Engineer: The target is single-stranded DNA-binding protein from Hydrogenophaga sp.: MNNVIVIQRHAHLAGAVKLEFVKGREGQLARAVLTAISNQYRGRGEEREERSIAIRWTLWGTQAEHAAEYLGKGSHVNLLGRVHNTQYQDSEGREVHGLEFTAEDIDYLDSKAKREARRARHSAHSAHNQARSKRQPAHA

The starting antibody Fv, with heavy (HC) and light (LC) chains each numbered sequentially, is: VH: QVQLQQSDAELVKPGASVKISCKASGYTFPVIFIHWAKQKPEQGLEWIGYIVLQFGVTKYNEKFKGKATLTADKSSSTAYMQLNSLTSEDSAVYFCKRGIKSHWGQGTTLTVSS VL: DIQMTQSPASLSVSVGETVTITCRASENVNKNLAWYQQKQGKSPQLLVYAAKNLGDGVPSRFSGSGSGTQYSLKINSLQSEDFGSYYCQHYSSHPMTFGGGTRLEIK

Predicted starting complex, target first:
Amino acid sequence: MNNVIVIQRHAHLAGAVKLEFVKGREGQLARAVLTAISNQYRGRGEEREERSIAIRWTLWGTQAEHAAEYLGKGSHVNLLGRVHNTQYQDSEGREVHGLEFTAEDIDYLDSKAKREARRARHSAHSAHNQARSKRQPAHA
Amino acid sequence: QVQLQQSDAELVKPGASVKISCKASGYTFPVIFIHWAKQKPEQGLEWIGYIVLQFGVTKYNEKFKGKATLTADKSSSTAYMQLNSLTSEDSAVYFCKRGIKSHWGQGTTLTVSS
Amino acid sequence: DIQMTQSPASLSVSVGETVTITCRASENVNKNLAWYQQKQGKSPQLLVYAAKNLGDGVPSRFSGSGSGTQYSLKINSLQSEDFGSYYCQHYSSHPMTFGGGTRLEIK
């Protein structure tokens, strides 16, 4: 059993799945990277606060292939996987320590429910995005 | 939407080769997998393999290695499947498809007449 | 290779009935499973992907379920246009094998 298991529920992809092929033991091996965003709400009604968690997931093999075939920006998924420490050198030769999340299981959620949930969030987000644009100078 | 248009039906003699095309049209996707499947009458579907148009990377069902060769022309968004050393066992309808969610091509009927 | 055992091979039912078709995989396919409908003389069309997700435009009377090695397609309140052949396919590994098919006929 892995010591650290990561579950990200009701996440949506931030962008396109980035697919590449690398050399593997049996020829080309697919590797995909996707970023999934999940939101957590605290409180009720107009006092509800939104807190976003973004995870960059790496997928391998056939999982990578069908993620690239099925998923795109806004796709609704549950993800389960593991995390590993990483250590690599940047372009200036410095050691960089980080975390790599590798997906083991992806639950593809209903596209009809996704479309209806997006439509509802789009209406709410149109009003919210106006307020958010004003209160997010920290992104600059 | 991507549409898949396959080449016309083929009638060929045993021992010959044939090349079936599958042209993808519509708006551009960053990555397009073209899968190929075989369907004989009274038999189910068999997955032959895929080719990725953008990368030229192929994967084959072991059963079809040596029988089928998948190629692609990226500039025309066309995938090709060549079938060699044809026998009556190769008589079937051959389909192309983009991934699992996409519609299938219309099918290409291959008849190998002894 | 992962073998897909689909049952039943054929089924004779009436409009309005509820139908369940099953696929068993010889190993875990981790919900990487699709269901297709094929009318005679036509290309297959997607019904379900990822075990439970309906394809675009697929009526809600269709539903998919399952995990591991056991998967099902259910058709509630069968309509006349639902008769035809049904196939499952796994895409967990290569080769991406199909089930043997189920022919759904009018009783």

Analyst: Every structure and binding outcome here is a computational prediction, not a measurement.

Engineer: Does HC F55Y + LC N30S + LC Y49F + LC H94S make a better binder?

Analyst: No, it is predicted to be worse. Initially, HC Phe55 rests against target Phe21, LC Tyr49 against target Tyr108, and LC His94 hydrogen-bonds to target Glu65. Serine may be too short for that bond, but the variant cannot be placed reliably.

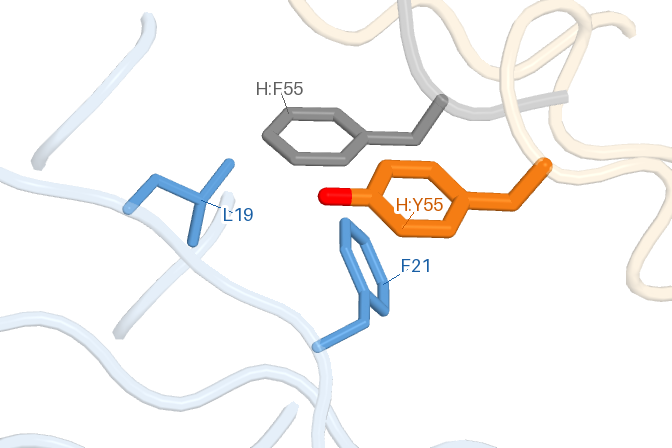
HC F55Y near target Leu19 and Phe21, with the old side chain gray, the new orange and target residues blue. Only one of the repeated predictions is pictured each time, with dashes for its possible hydrogen bonds; the description keeps to bonds found in a majority of the models.

Engineer: What does HC V57N + HC I100L + HC K101T + LC Y91D do to engagement?

Analyst: Predicted engagement weakens, with no dependable pose. HC Ile100, HC Lys101 and LC Tyr91 all meet target Tyr70, so replacing them together may dismantle the packing around that ring.

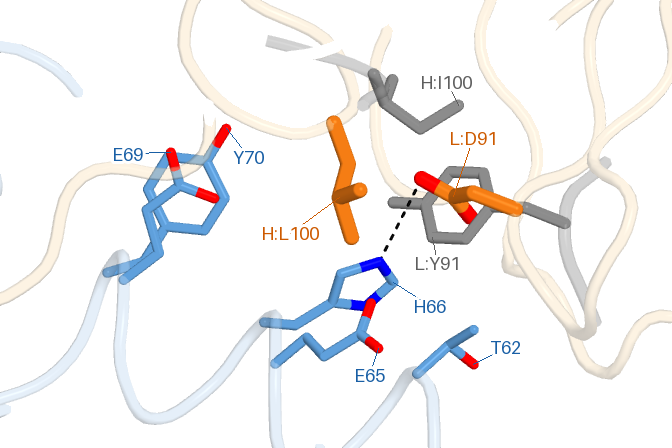
LC Y91D + HC I100L near target His66, Glu69 and Tyr70.

Engineer: Suppose HC Y50H + LC S92G is present. Is the binder poorer?

Analyst: Yes, computationally poorer, and its placement is uncertain. HC Tyr50 hydrogen-bonds to target Glu65, which histidine may not reach. Glycine could loosen the LC Ser92 backbone that bonds to target Thr62.

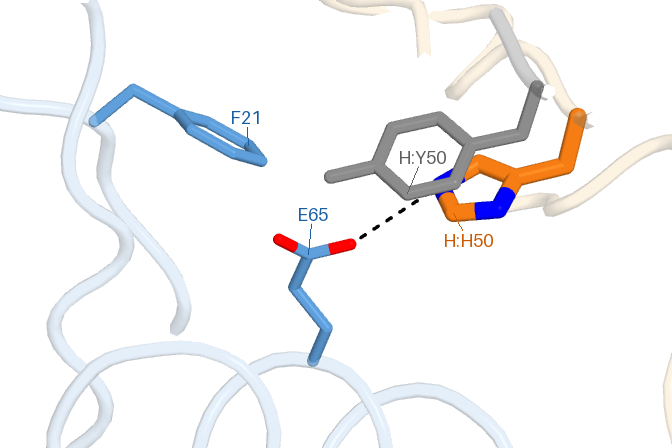
HC Y50H near target Phe21 and Glu65.

Engineer: Would HC Y50L + LC N53R + LC D56M + LC H94N lose grip?

Analyst: Yes, its predicted grip loosens. No clear pose emerges, but two hydrogen-bond partners of target Glu65, HC Tyr50 and LC His94, are replaced, and leucine's side chain cannot supply such a bond.

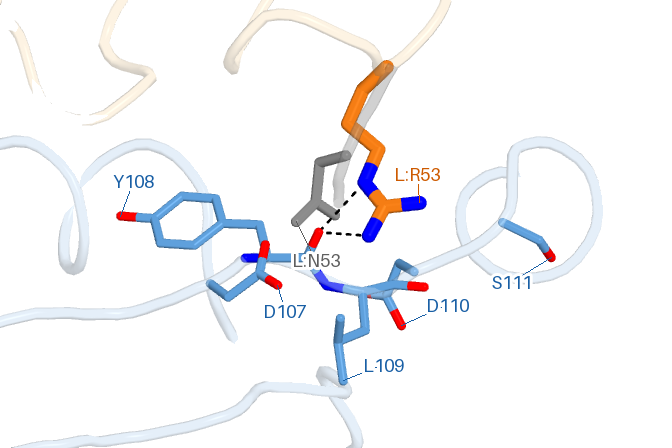
LC N53R near target Asp107, Tyr108 and Asp110.

Engineer: Does HC Y50G + LC L54F + LC Y91R + LC S92G improve, impair or maintain binding?

Analyst: It impairs predicted binding. It removes the rings lying against target Glu65, His66 and Tyr70, plausibly leaving that helix poorly supported, though the new contacts are unresolved.

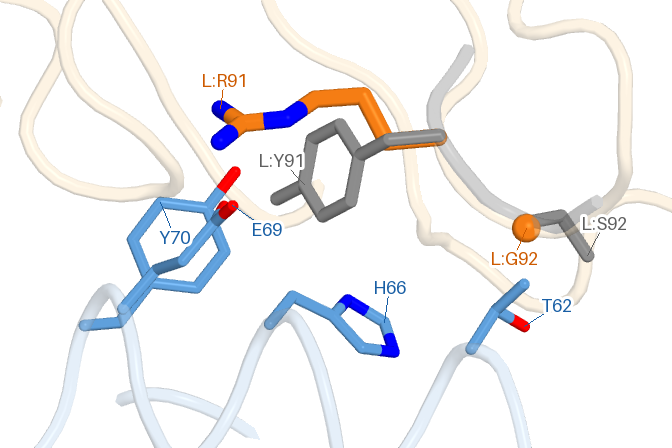
LC Y91R + LC S92G, overlaid on the earlier pose, near target Thr62, His66 and Tyr70.

Engineer: Is LC K31R + LC Y91Q worth keeping?

Analyst: Yes, predicted binding improves greatly, making this the current lead. LC Lys31 has no stable contact, whereas arginine forms a salt bridge with target Asp105. LC Gln91 trades ring packing for a backbone hydrogen bond to target His66 and a hydrogen bond to target Tyr70, which LC Tyr49 now also contacts. Either swap could drive the gain.

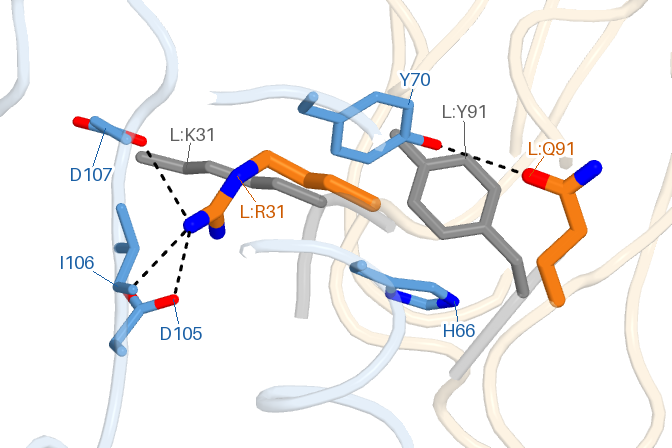
LC Y91Q + LC K31R near target His66, Tyr70 and Asp105.

Engineer: Does HC F33E + HC I100L make that lead better?

Analyst: No, it is predicted to be far worse, without a trustworthy pose. HC Phe33 sits among target Leu19, Phe21, Glu65 and Glu69. Glutamate probably sacrifices hydrophobic contact while repelling both acids.

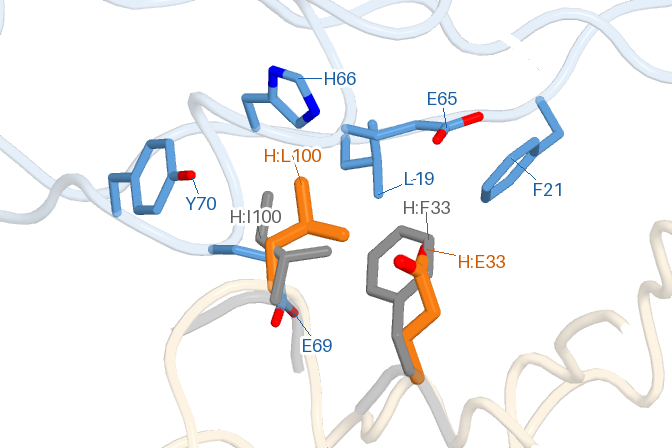
HC F33E + HC I100L, overlaid on the earlier pose, near target Leu19, Phe21, Glu65 and Glu69.

Engineer: How does LC N32T + LC H94K affect engagement?

Analyst: Expect weaker engagement. LC Lys94 turns a hydrogen bond with target Glu65 into a salt bridge, but LC Thr32 lacks asparagine's bond to target His66, and LC Ser92 loses its bond to target Thr62. Those losses may outweigh the gains.

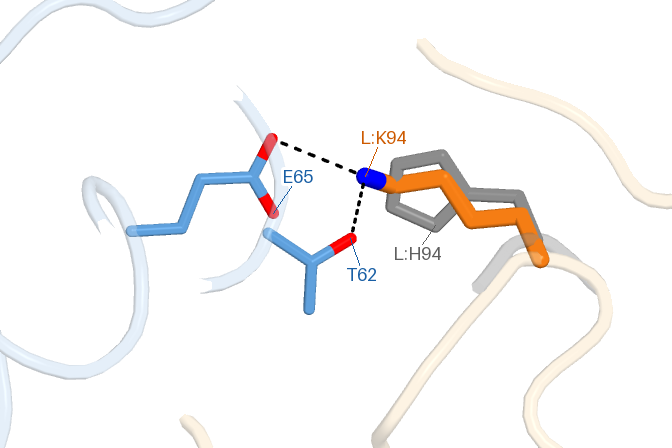
LC H94K near target Thr62 and Glu65.

Engineer: With HC V57T + LC S92N, is the binder poorer?

Analyst: No, it is modelled as about equally good. Threonine, shaped like valine, stays against target Phe21 and Gln28, adding a hydrogen bond to the latter without evident benefit. LC Asn92 preserves the backbone bond to target Thr62. The current lead stays.

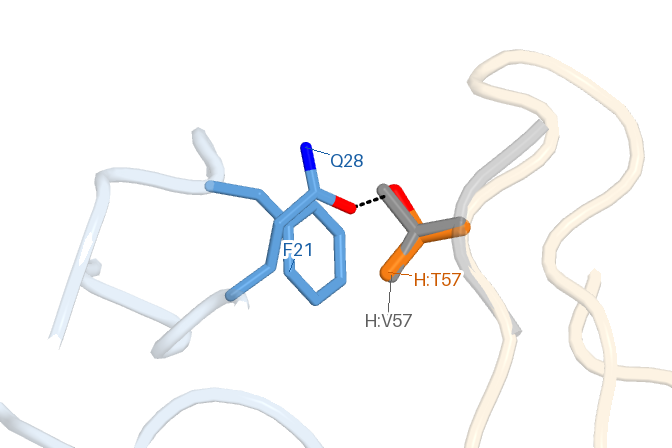
HC V57T near target Phe21 and Gln28.

Engineer: Would HC F29E + HC V57T + LC A50F + LC S92K lose grip?

Analyst: No, its predicted grip tightens, and it becomes the current lead. HC Thr57 and LC Lys92 preserve existing contacts, while HC Glu29 and LC Phe50 only graze the target. Elsewhere, HC Phe55 reaches target Leu19 and LC Tyr49 bonds to target Tyr70, but other contacts disappear, so the cause is unclear.

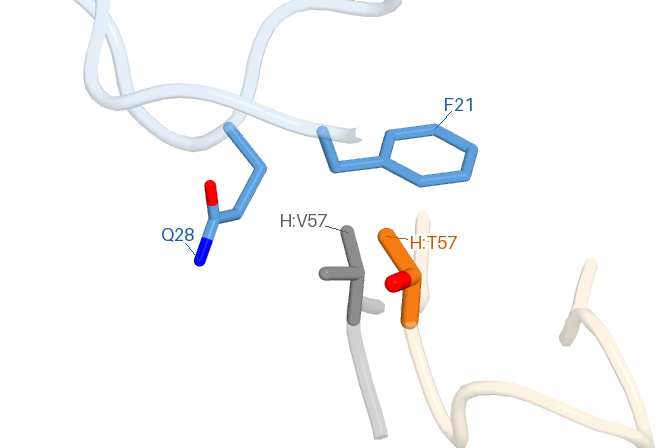
HC V57T beside target Phe21 and Gln28.

Engineer: Does HC Y50F + HC T57S + LC N53Y + LC H94I improve, impair or maintain binding?

Analyst: It severely impairs predicted binding, leaving the pose undetermined. Neither HC Phe50 nor LC Ile94 can reproduce its predecessor's hydrogen bond to target Glu65, suggesting that this acid needs polar partners.

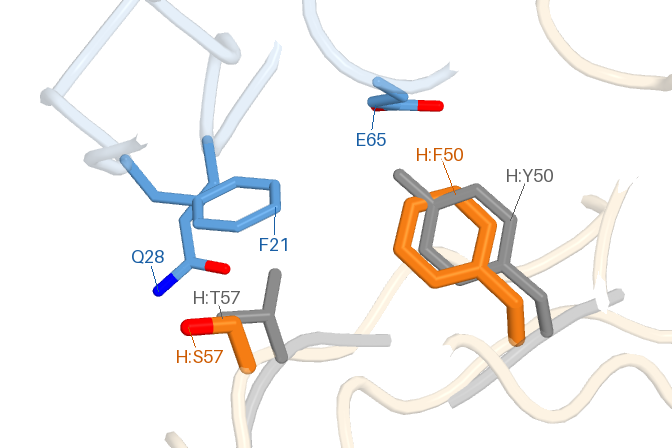
HC T57S + HC Y50F near target Phe21, Gln28 and Glu65.

Engineer: Is HC F33W + HC G99T + HC I100N + LC S93Y worth adopting?

Analyst: No, computed binding declines. HC Trp33 lacks phenylalanine's contact with target Phe21. HC Asn100 bonds to target Tyr70 but gives up isoleucine's contacts with target His66 and Glu69. The bond from LC His94 to target Glu65 also disappears. Any of these could contribute.

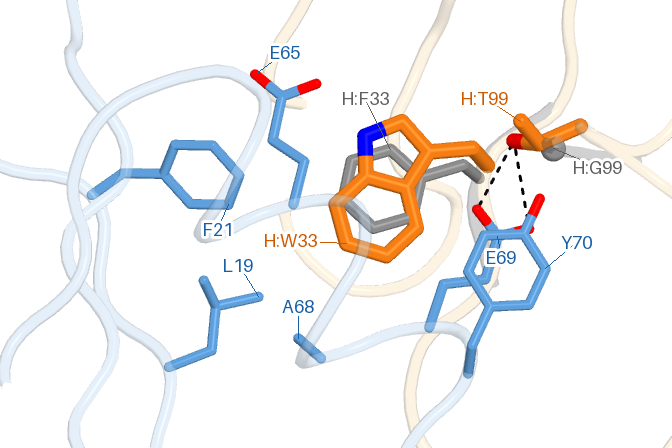
HC F33W + HC G99T near target Leu19, Phe21, Glu65 and Glu69.

Engineer: Does HC F33W + LC N30I make a better binder?

Analyst: No, the prediction is worse. Again HC Trp33 misses target Phe21 and LC His94 loses its bond to target Glu65, hinting that the larger ring fits poorly among these neighbors. LC Ile30 also touches target Asp105 without asparagine's hydrogen bond.

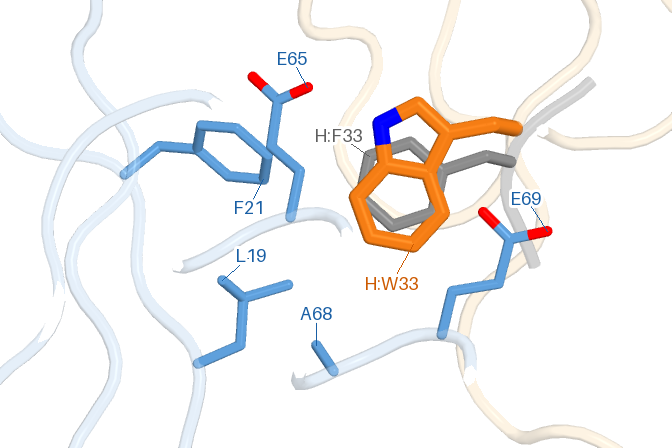
HC F33W near target Leu19, Phe21 and Glu65.

Engineer: What does HC Y50K + HC G99N + HC I100P + LC N30S do to engagement?

Analyst: Expect much weaker engagement, despite a salt bridge from HC Lys50 to target Glu65. The pose shifts, and the backbone bonds from HC Gly99 and Ile100 to target Glu69 vanish. Proline has no backbone NH and restricts loop shape, which may contribute.

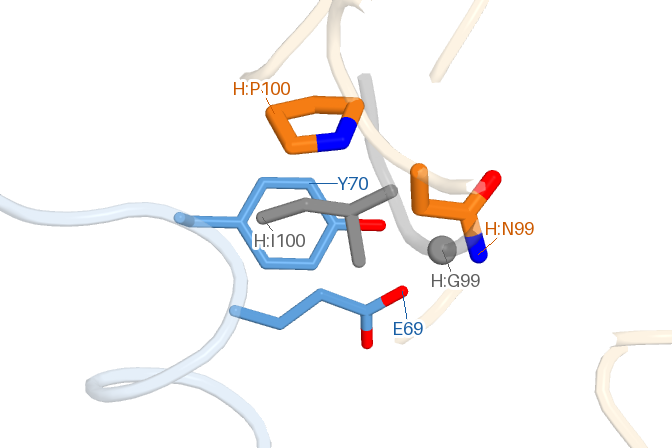
HC I100P + HC G99N near target Glu69 and Tyr70, with the old binder overlaid on the new pose.

Engineer: Suppose HC F33W + HC Y50R + LC N30S + LC Y49L is present. Is the binder poorer?

Analyst: No, it is predicted to be better and becomes the current lead. In a shifted pose, HC Arg50 replaces tyrosine's hydrogen bond with a salt bridge to target Glu65, which HC Trp33 now hydrogen-bonds to as well. LC Ser30 only brushes target Asp105. LC Leu49 stays against target Tyr70 while LC Asn53 takes over the hydrogen bond, and LC Lys52 gains a salt bridge to target Asp107. Tryptophan's value seems to depend on its company.

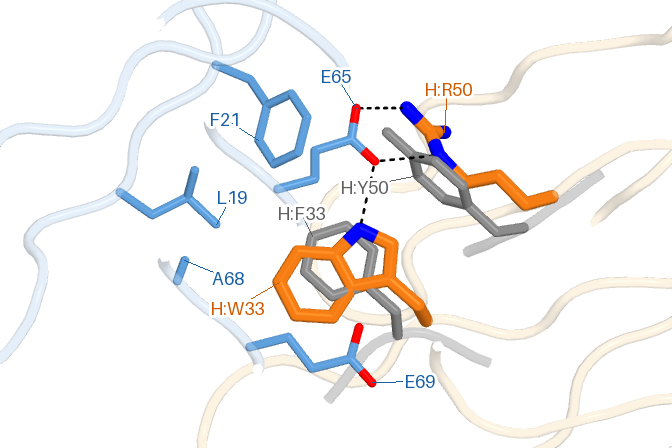
HC F33W + HC Y50R near target Leu19, Glu65 and Glu69.

Engineer: Would HC W33F + LC F50A + LC Q91Y + LC K92Y lose grip?

Analyst: Yes, its predicted grip loosens sharply, with no reliable pose. Phenylalanine cannot donate tryptophan's bond to target Glu65, and alanine removes the LC Phe50 ring now nestled against target His66, Tyr70 and Tyr108. The starting residues may no longer suit the shifted interface.

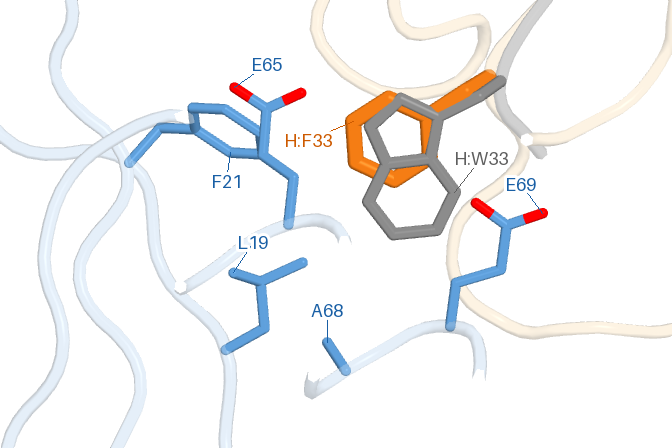
HC W33F, overlaid on the earlier pose, near target Leu19, Glu65 and Glu69.

Engineer: Which design is best overall?

Analyst: The one carrying HC F29E + F33W + Y50R + V57T and LC N30S + K31R + Y49L + A50F + Y91Q + S92K, predicted to bind far better than the start: VH: QVQLQQSDAELVKPGASVKISCKASGYTEPVIWIHWAKQKPEQGLEWIGRIVLQFGTTKYNEKFKGKATLTADKSSSTAYMQLNSLTSEDSAVYFCKRGIKSHWGQGTTLTVSS VL: DIQMTQSPASLSVSVGETVTITCRASENVSRNLAWYQQKQGKSPQLLVLFAKNLGDGVPSRFSGSGSGTQYSLKINSLQSEDFGSYYCQHQKSHPMTFGGGTRLEIK

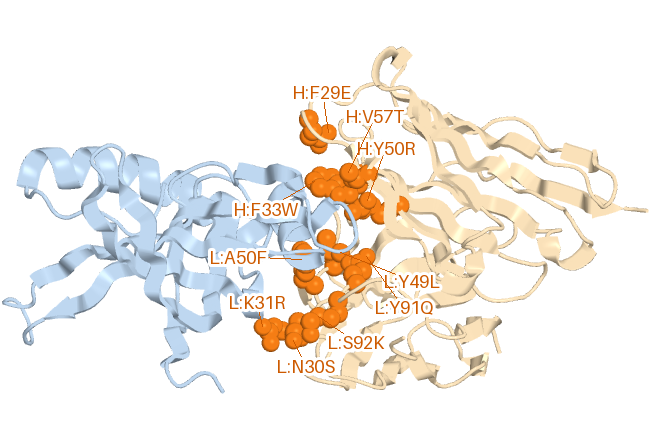
The final complex, with the target pale blue, the binder pale orange and changed side chains as orange spheres.

Engineer: What does this target want from a binder?

Analyst: The predictions favor hydrogen-bond donors and positive charges facing its acids: HC Trp33 together with Arg50 at target Glu65, LC Arg31 at target Asp105 and Asp107, and LC Lys52 at target Asp107. They also favor hydrophobic cover for its rings: HC Val52 and Phe55 at target Phe21, and LC Leu49 and Phe50 around target Tyr70. HC Ile100 supplies packing and a backbone bond to target Glu69, and the best designs have glutamine at LC 91.

They disfavor designs that put an acid at HC 33, a charge at LC 91 or proline at HC 100, or that strip polar partners from target Glu65. A new salt bridge is no guarantee, and because the swaps come in groups, each preference remains an inference.